The target is a DUF961 domain-containing protein from Bacilli, possibly a single domain of it. The site, addressed here by an antibody Fv, spans several strands and adjoining loops and mixes hydrophobic with charged side chains.

Target sequence: MKYKLNLNNLLSTATEPTTKFIYENGEKTEKISGYAYRLLDLEFGEPVIVVLPKLKEIPVSTYVNVVNAIGTPYKNQNGAVLMSIKADDIRKAN

Starting Fv: VH: EVQLVQSGAEVKKPGASVKVSCKASGYTFTEHFIHWVRQAPGQGLEWIGGIYPSVGITVYRRKFQGRVTMTADTSTSTVYMELSSLRSEDTAVYYCARIRIADGEHVWGQGTLVTVSS VL: DVQVTQSPSSLSASVGDRVTITCRSSQSSPSELRPSTLSWYLHKPGKAPQLLIYEASNRASGVPDRFSGSGSGTDFTLTISSLQPEDFATYYCMQNGRGRRTFGQGTKVEIK

Modelled complex:
Amino acid sequence: MKYKLNLNNLLSTATEPTTKFIYENGEKTEKISGYAYRLLDLEFGEPVIVVLPKLKEIPVSTYVNVVNAIGTPYKNQNGAVLMSIKADDIRKAN
Amino acid sequence: EVQLVQSGAEVKKPGASVKVSCKASGYTFTEHFIHWVRQAPGQGLEWIGGIYPSVGITVYRRKFQGRVTMTADTSTSTVYMELSSLRSEDTAVYYCARIRIADGEHVWGQGTLVTVSS
Amino acid sequence: DVQVTQSPSSLSASVGDRVTITCRSSQSSPSELRPSTLSWYLHKPGKAPQLLIYEASNRASGVPDRFSGSGSGTDFTLTISSLQPEDFATYYCMQNGRGRRTFGQGTKVEIK
């Protein structure tokens, strides 16, 4: 099940984006599936991970809006339900 | 293994300040909030505030605004909580904690007893 | 400001009893990413608090099946289906609101 998310006024962090790779036959390839960004949701008080298709430089400590965020729930190895978030872009908020 | 190790017990007089340290290990220090929670004798748990080390953003409980300062040293993976203008009712065990609401992971420090007495 | 009230403030029970503790918060916690931000903790003197339940109903790692959480919006319940000797402790709910955390005042569960 996919959810359209409204993720606005998140705070960018100093954490470098993590490169995500495509897996084939259970093996990691050198093909890139996206770039994971760590943003802060200060209303929630927790970090939020958003994956973009292309690498983009985002200044540190900048409020941003996430463009066309789509969330997909999944369970981690501890059984917790988490949200995988993909988006088209991350832009400076006004 | 994720660990939070706090500085030792403190005895202070009213009006002084105390600075408690919390050294983190076993995870990426800059990627998580660190929270401070205290418990005075015979009282419940009380959240003081939290800090996100990579950007230094802090959130404090209103009652402590103006008396508490939280800082982080990323080179030593250590957060600090300084409480000023101490009163006898500030006598408590102070905990630092890494809390992940979303996935149920959390780690607490061992606690630091701060005693405020004349 | 989020206000959080637990009920009861204390109770006496025997091993094997079913125990129910309620928590009411003054507002729903806003989150597009989470169904709830309410947590339940167990606390014993001289030890750090232990997370039992997160997001209203999810057991934390290593928490026995006898602990369950329910509720949504502003009303939440912690249930211990069959009280064990190690369960005599003080229980706290904690609500997240606007990045701030608020503990309830606690519920002390004592041996009858």

Every structure and binding effect here, however plausible, is computed rather than measured. Numbering is sequential along each chain. Antibody residues are marked VH or VL, and unmarked residues are the target's. Each variant is compared with the parent sequence, the best design so far.

VH Arg100 only grazes target Glu46, so what does VH Arg100Gly do? Predicted binding is essentially unchanged, and the parent stays. Glycine also grazes Glu46, while VL Pro30 gains contact with Glu43. The arginine apparently contributes little in this setting.

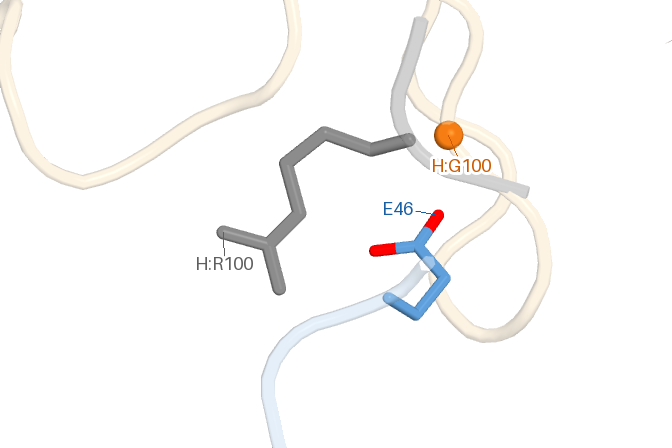
VH Arg100Gly near Glu46, with the old side chain gray, the new residue orange and the target blue. Only one of the repeated predictions is pictured each time, with dashes for its possible hydrogen bonds; the description keeps to bonds found in a majority of the models.

What about VH Ile57Val, which shortens a CDR-H2 side chain resting on Leu42? The swap is predicted to be beneficial and is carried forward. Valine touches both Leu11 and Leu42, suggesting that it fits this hydrophobic patch more comfortably.

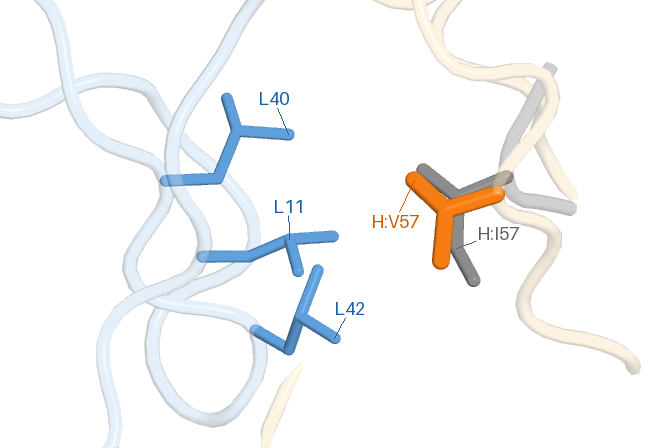
VH Ile57Val with target Leu11, Leu40 and Leu42.

In CDR-H3, VH Ile101 lies against Phe44 and hydrogen-bonds to Glu46 through its own backbone. How does VH Ile101Thr fare? Predicted binding is reduced. Threonine adds a hydrogen bond to Glu46 but loses Phe44, probably a poor exchange for nonpolar packing.

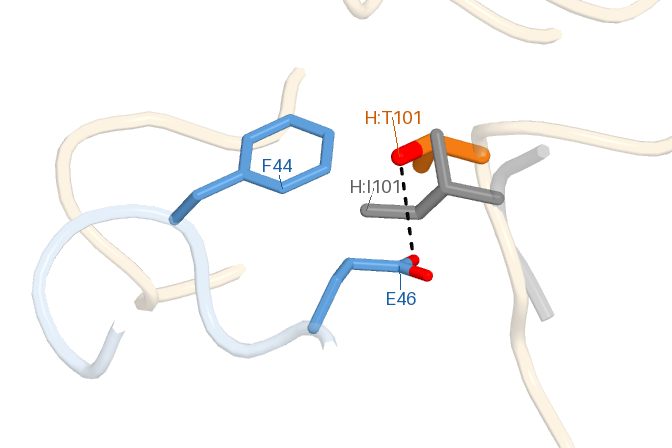
VH Ile101Thr with target Phe44 and Glu46.

VH Asp103 brushes Asn76. What follows from VH Asp103Thr? Predicted binding is improved, and this variant becomes the parent. Threonine sits lightly against Ala80 and Leu82, VH Arg100 gains a salt bridge to Glu46, and VL Asn96 loses its hydrogen bond to the Phe44 backbone. Removing a negative charge may suit these nonpolar and acidic surroundings.

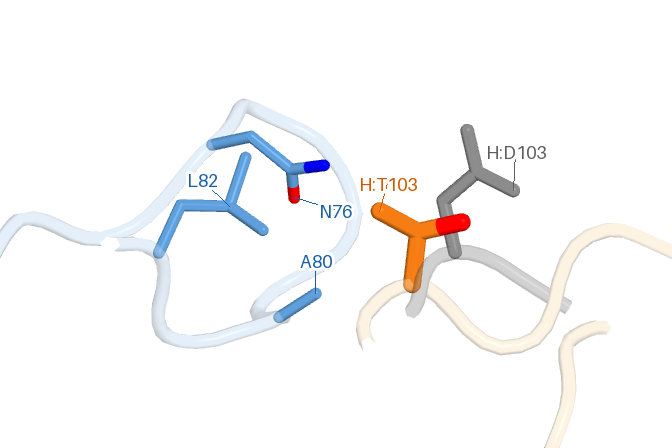
VH Asp103Thr with target Asn76, Ala80 and Leu82.

With VH Ile101 now resting on Glu46 as well as bonding to it, what does VH Ile101Thr do? It is predicted to be deleterious. A hydrogen bond replaces the packing, and VL Asn96 switches its bond from the backbone of Glu43 to that of Phe44. The polar contact again seems insufficient compensation.

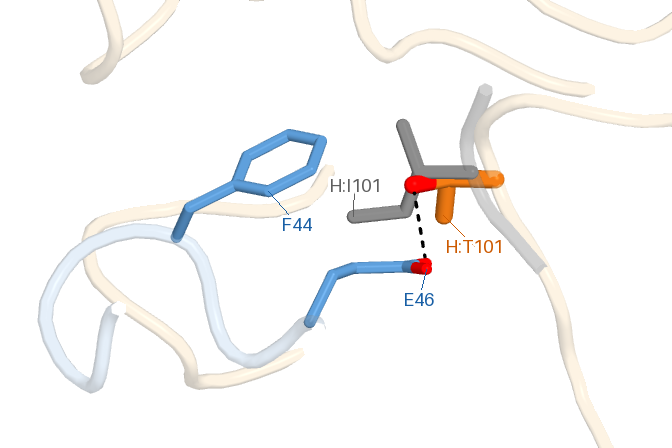
VH Ile101Thr beside target Phe44 and Glu46.

What if VH Ile101Thr is paired with VH Ile99Leu, at a position that just reaches Glu46? Predicted binding is greatly reduced. Leucine remains peripheral, and threonine bonds to Glu46, but the backbone bond at VH 101 and the VH Arg100 salt bridge disappear. Together, the swaps may unsettle CDR-H3.

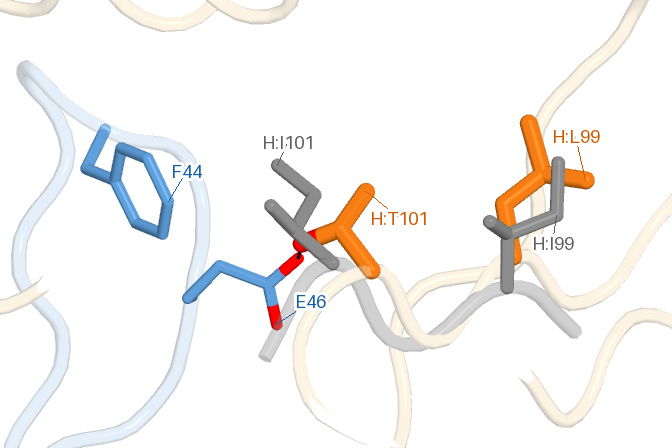
VH Ile101Thr and VH Ile99Leu with target Phe44 and Glu46.

VH Tyr52 in CDR-H2 covers Thr13 and Leu40. How does VH Tyr52Gln compare? This swap is predicted to be strongly deleterious. The complex cannot be modelled reliably, so new contacts are unknown, though glutamine plausibly lacks the broad surface that the ring supplies.

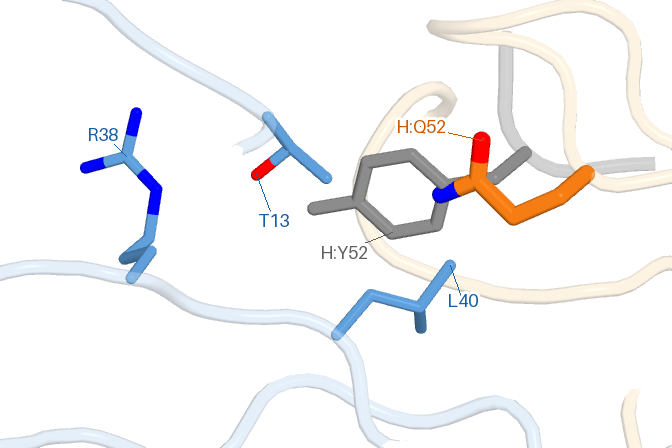
VH Tyr52Gln with target Thr13, Arg38 and Leu40.

VH Ala102 skims Glu46, Ala80 and Leu82. What comes of enlarging it with VH Ala102Tyr? Predicted binding is reduced. Tyrosine contacts Phe44, Glu46 and Leu82, and VH Phe33 reaches Leu40, but VL Tyr54 loses its Ala80 packing and VL Asn96 its Glu43 bond. The added bulk may displace its neighbours.

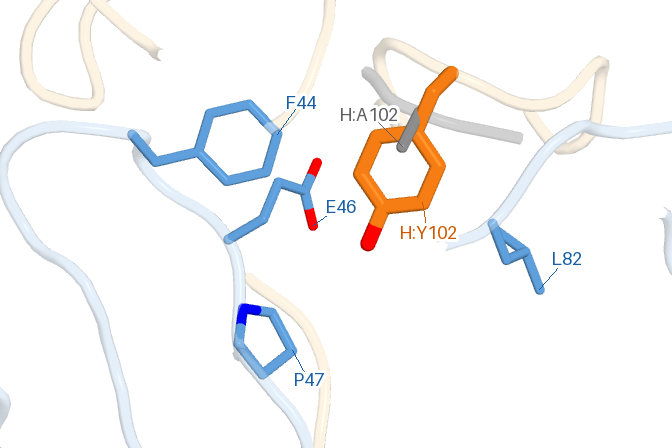
VH Ala102Tyr with target Phe44, Glu46, Pro47 and Leu82.

What is the effect of VH Phe33Met, replacing the CDR-H1 ring that lies on Gly45? Predicted binding is sharply reduced, and no dependable arrangement emerges. A flat ring probably covers the exposed backbone at glycine better than a flexible chain can.

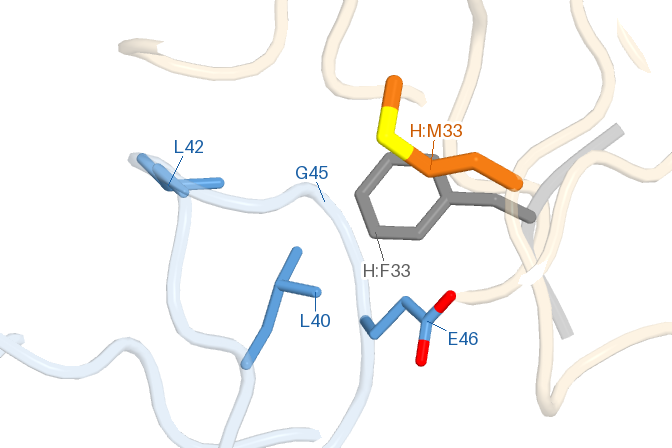
VH Phe33Met with target Leu40, Leu42, Gly45 and Glu46.

VH Val55 leans on Thr13. What happens with VH Val55Gln? It is predicted to be highly deleterious. Glutamine retains Thr13 and bonds to the Ser12 backbone. Elsewhere, VL Arg34 takes over the Glu46 salt bridge from VH Arg100, while VL Asn96 and VL Arg101 lose bonds to the target backbone. Accommodating the longer side chain may shift the whole interface.

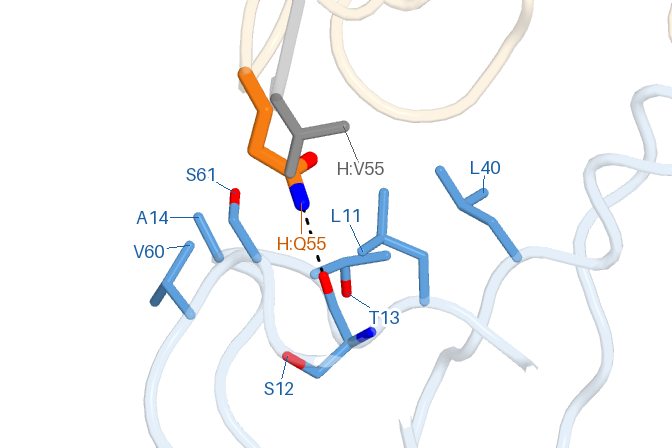
VH Val55Gln with target Leu11, Ser12 and Thr13.

VH Ile101 engages Glu46, and framework residue VL Tyr54 meets Ala80. What do VH Ile101Gly and VL Tyr54Ile do together? Predicted binding is much reduced, with no trustworthy model of the complex. Lost packing and a looser CDR-H3 are possible causes, but the two effects cannot be separated.

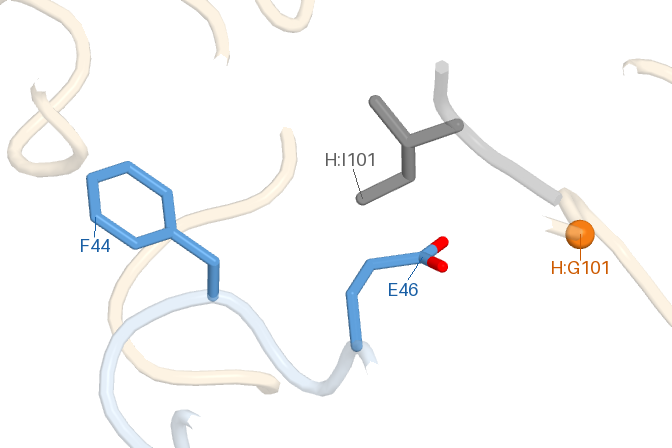
VH Ile101Gly with target Phe44 and Glu46, the variant overlaid on the earlier design's pose.

VL Arg34 in CDR-L1 and VL Asn96 in CDR-L3 both touch Phe44, and the asparagine also bonds to the Glu43 backbone. How do VL Arg34Tyr and VL Asn96Thr fare together? Predicted binding is greatly improved, and both enter the parent sequence. Each retains Phe44, though the Glu43 bond goes. The tyrosine, VH Phe33 and VH Arg100 all settle against Glu46, and VH Phe33 also meets Leu40. Closer packing likely explains the gain, which belongs to the pair.

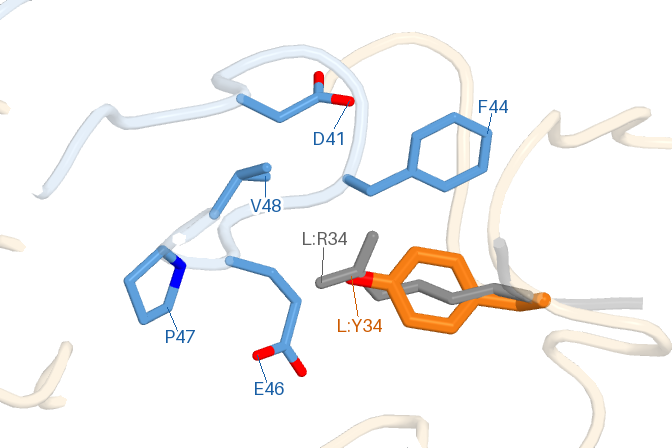
VL Arg34Tyr with target Phe44, Glu46, Pro47 and Val48.

VH Glu31 forms a salt bridge with Arg38, while VL Glu32 touches Asn6 and bonds to its backbone. What if VH Glu31Tyr and VL Glu32Gln remove both charges? The pair is predicted to be roughly neutral and is not kept. Tyrosine contacts Arg38 without the bridge, glutamine keeps the Asn6 interactions and adds Leu5, and VL Leu33 loses Leu7. Gains and losses may cancel.

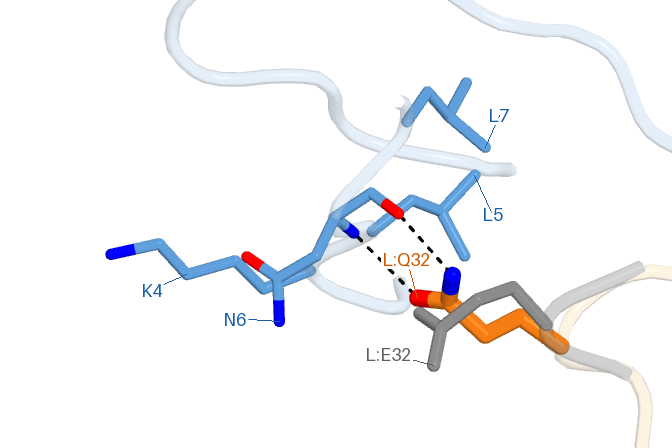
VL Glu32Gln with target Lys4, Leu5, Asn6 and Leu7.

What does VH Ile99Leu do alone, at the fringe of Glu46? Predicted binding is about unchanged, so the parent stands. Leucine makes equally faint contact. Its earlier pairing may have suffered from the combination of swaps, although that parent was different.

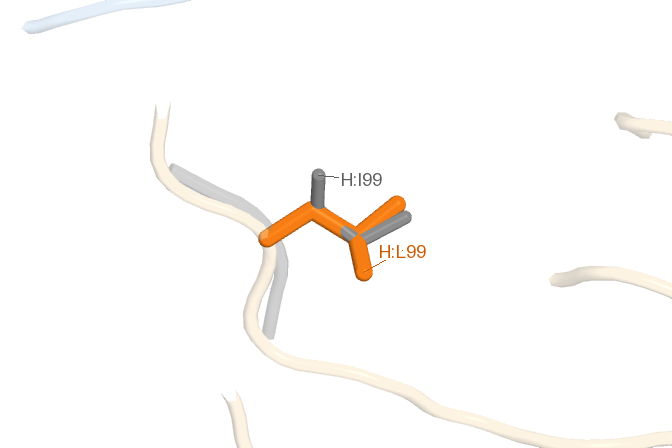
VH Ile99Leu, with no target residue close enough to draw.

VH Ile101 now lies against both Phe44 and Glu46. How does VH Ile101Thr behave here? Once more, predicted binding is reduced. Threonine scarcely reaches Glu46, and VH Phe33 and VH Arg100 lose their packing against that residue. Isoleucine's larger nonpolar surface appears to support this cluster.

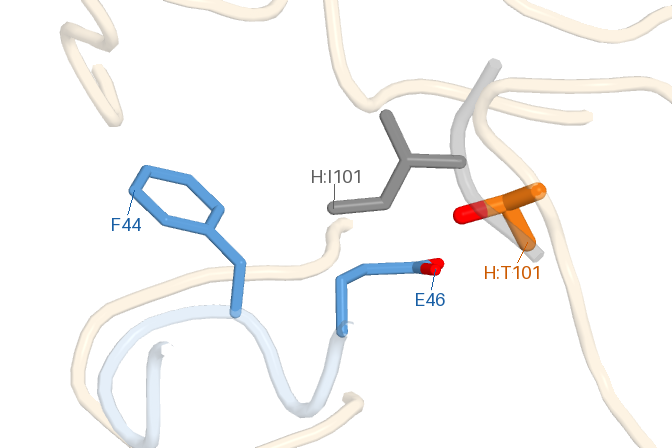
VH Ile101Thr near target Phe44 and Glu46.

VL Tyr34 also spans Phe44 and Glu46, so what follows from VL Tyr34Met? The swap is predicted to be strongly deleterious. Methionine keeps only Phe44. VH Arg100 loses packing with Glu46, VL Glu32 loses packing with Asn6, and VH Glu105 loses its bond to Asn78. Tyrosine seems to span this patch better than methionine or the original arginine.

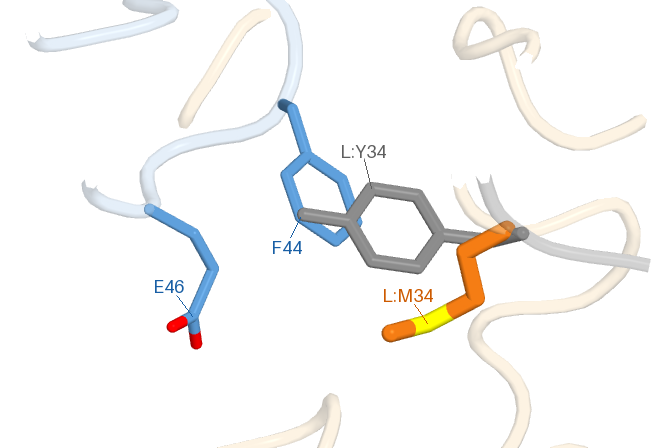
VL Tyr34Met with target Phe44 and Glu46.

VL Tyr54 now only brushes Ala80, and VL Gly99 bonds to Glu43 backbone to backbone. What about VL Tyr54Val with VL Gly99His? Predicted binding is greatly reduced. Valine has no consistent target contact, while histidine keeps the bond and rests on Glu43, which gains a salt bridge from VL Arg98. Contacts vanish between VH Phe33 and Leu40, VH Glu105 and Asn78, and VL Leu33 and Leu5, suggesting a wider shift that either swap could cause.

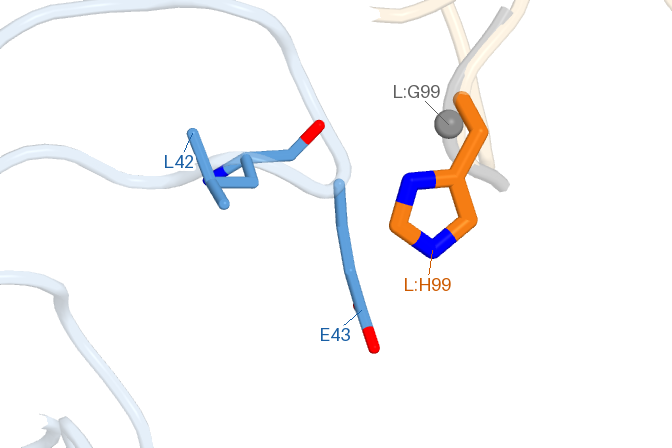
VL Gly99His with target Leu42 and Glu43.

VH Phe33 covers Leu40, Gly45 and Glu46, while VH Ile101 meets Phe44 and Glu46. What results from combining VH Phe33Met and VH Ile101Thr? The pair is predicted to be highly deleterious. Methionine retains Leu40 and Gly45, and threonine only the backbone bond to Glu46. New VL contacts, including a VL Arg101 salt bridge to Glu46, apparently cannot replace the lost packing.

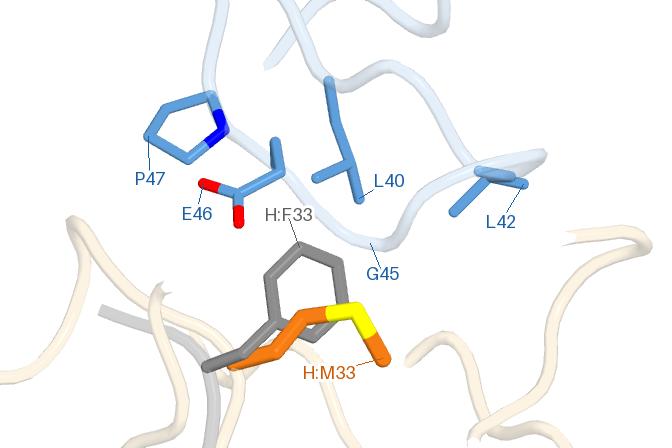
VH Phe33Met with target Leu40, Gly45 and Glu46.

The best design overall carries VH Ile57Val, VH Asp103Thr, VL Arg34Tyr and VL Asn96Thr. Its predicted binding is greatly improved over the start, and its interface is modelled with confidence.

Final Fv: VH: EVQLVQSGAEVKKPGASVKVSCKASGYTFTEHFIHWVRQAPGQGLEWIGGIYPSVGVTVYRRKFQGRVTMTADTSTSTVYMELSSLRSEDTAVYYCARIRIATGEHVWGQGTLVTVSS VL: DVQVTQSPSSLSASVGDRVTITCRSSQSSPSELYPSTLSWYLHKPGKAPQLLIYEASNRASGVPDRFSGSGSGTDFTLTISSLQPEDFATYYCMQTGRGRRTFGQGTKVEIK

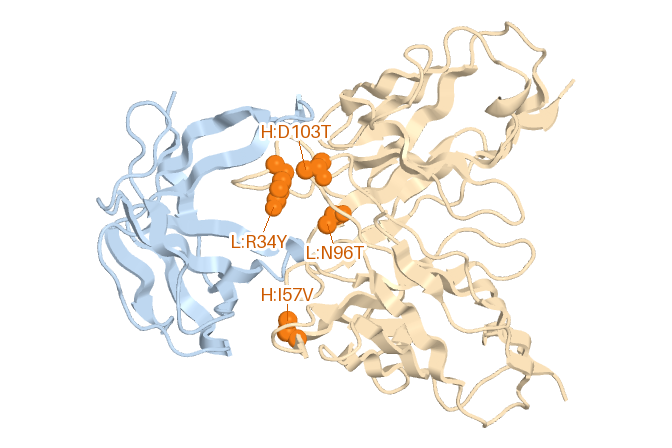
The final complex, with the target pale blue, the Fv pale orange and side chains that differ from the start as orange spheres.

The predictions favor close packing around target Phe44, Gly45 and Glu46, supplied by aromatic rings at VH 33 and VL 34 and isoleucine at VH 101, with threonine at VL 96 accompanying the VL tyrosine. On the neighbouring patch of Leu11, Thr13, Leu40 and Leu42, they favor tyrosine at VH 52 and compact valines at VH 55 and VH 57. Near Ala80 and Leu82, they prefer small, uncharged residues: alanine at VH 102 and threonine at VH 103. VH 99 tolerates leucine as a lone swap, and the charges at VH 31 and VL 32 appear jointly replaceable.

The predictions disfavor exchanging the central rings for flexible chains, adding bulk at VH 102, and putting polar residues at VH 55 or VH 101, even when these offer an extra hydrogen bond.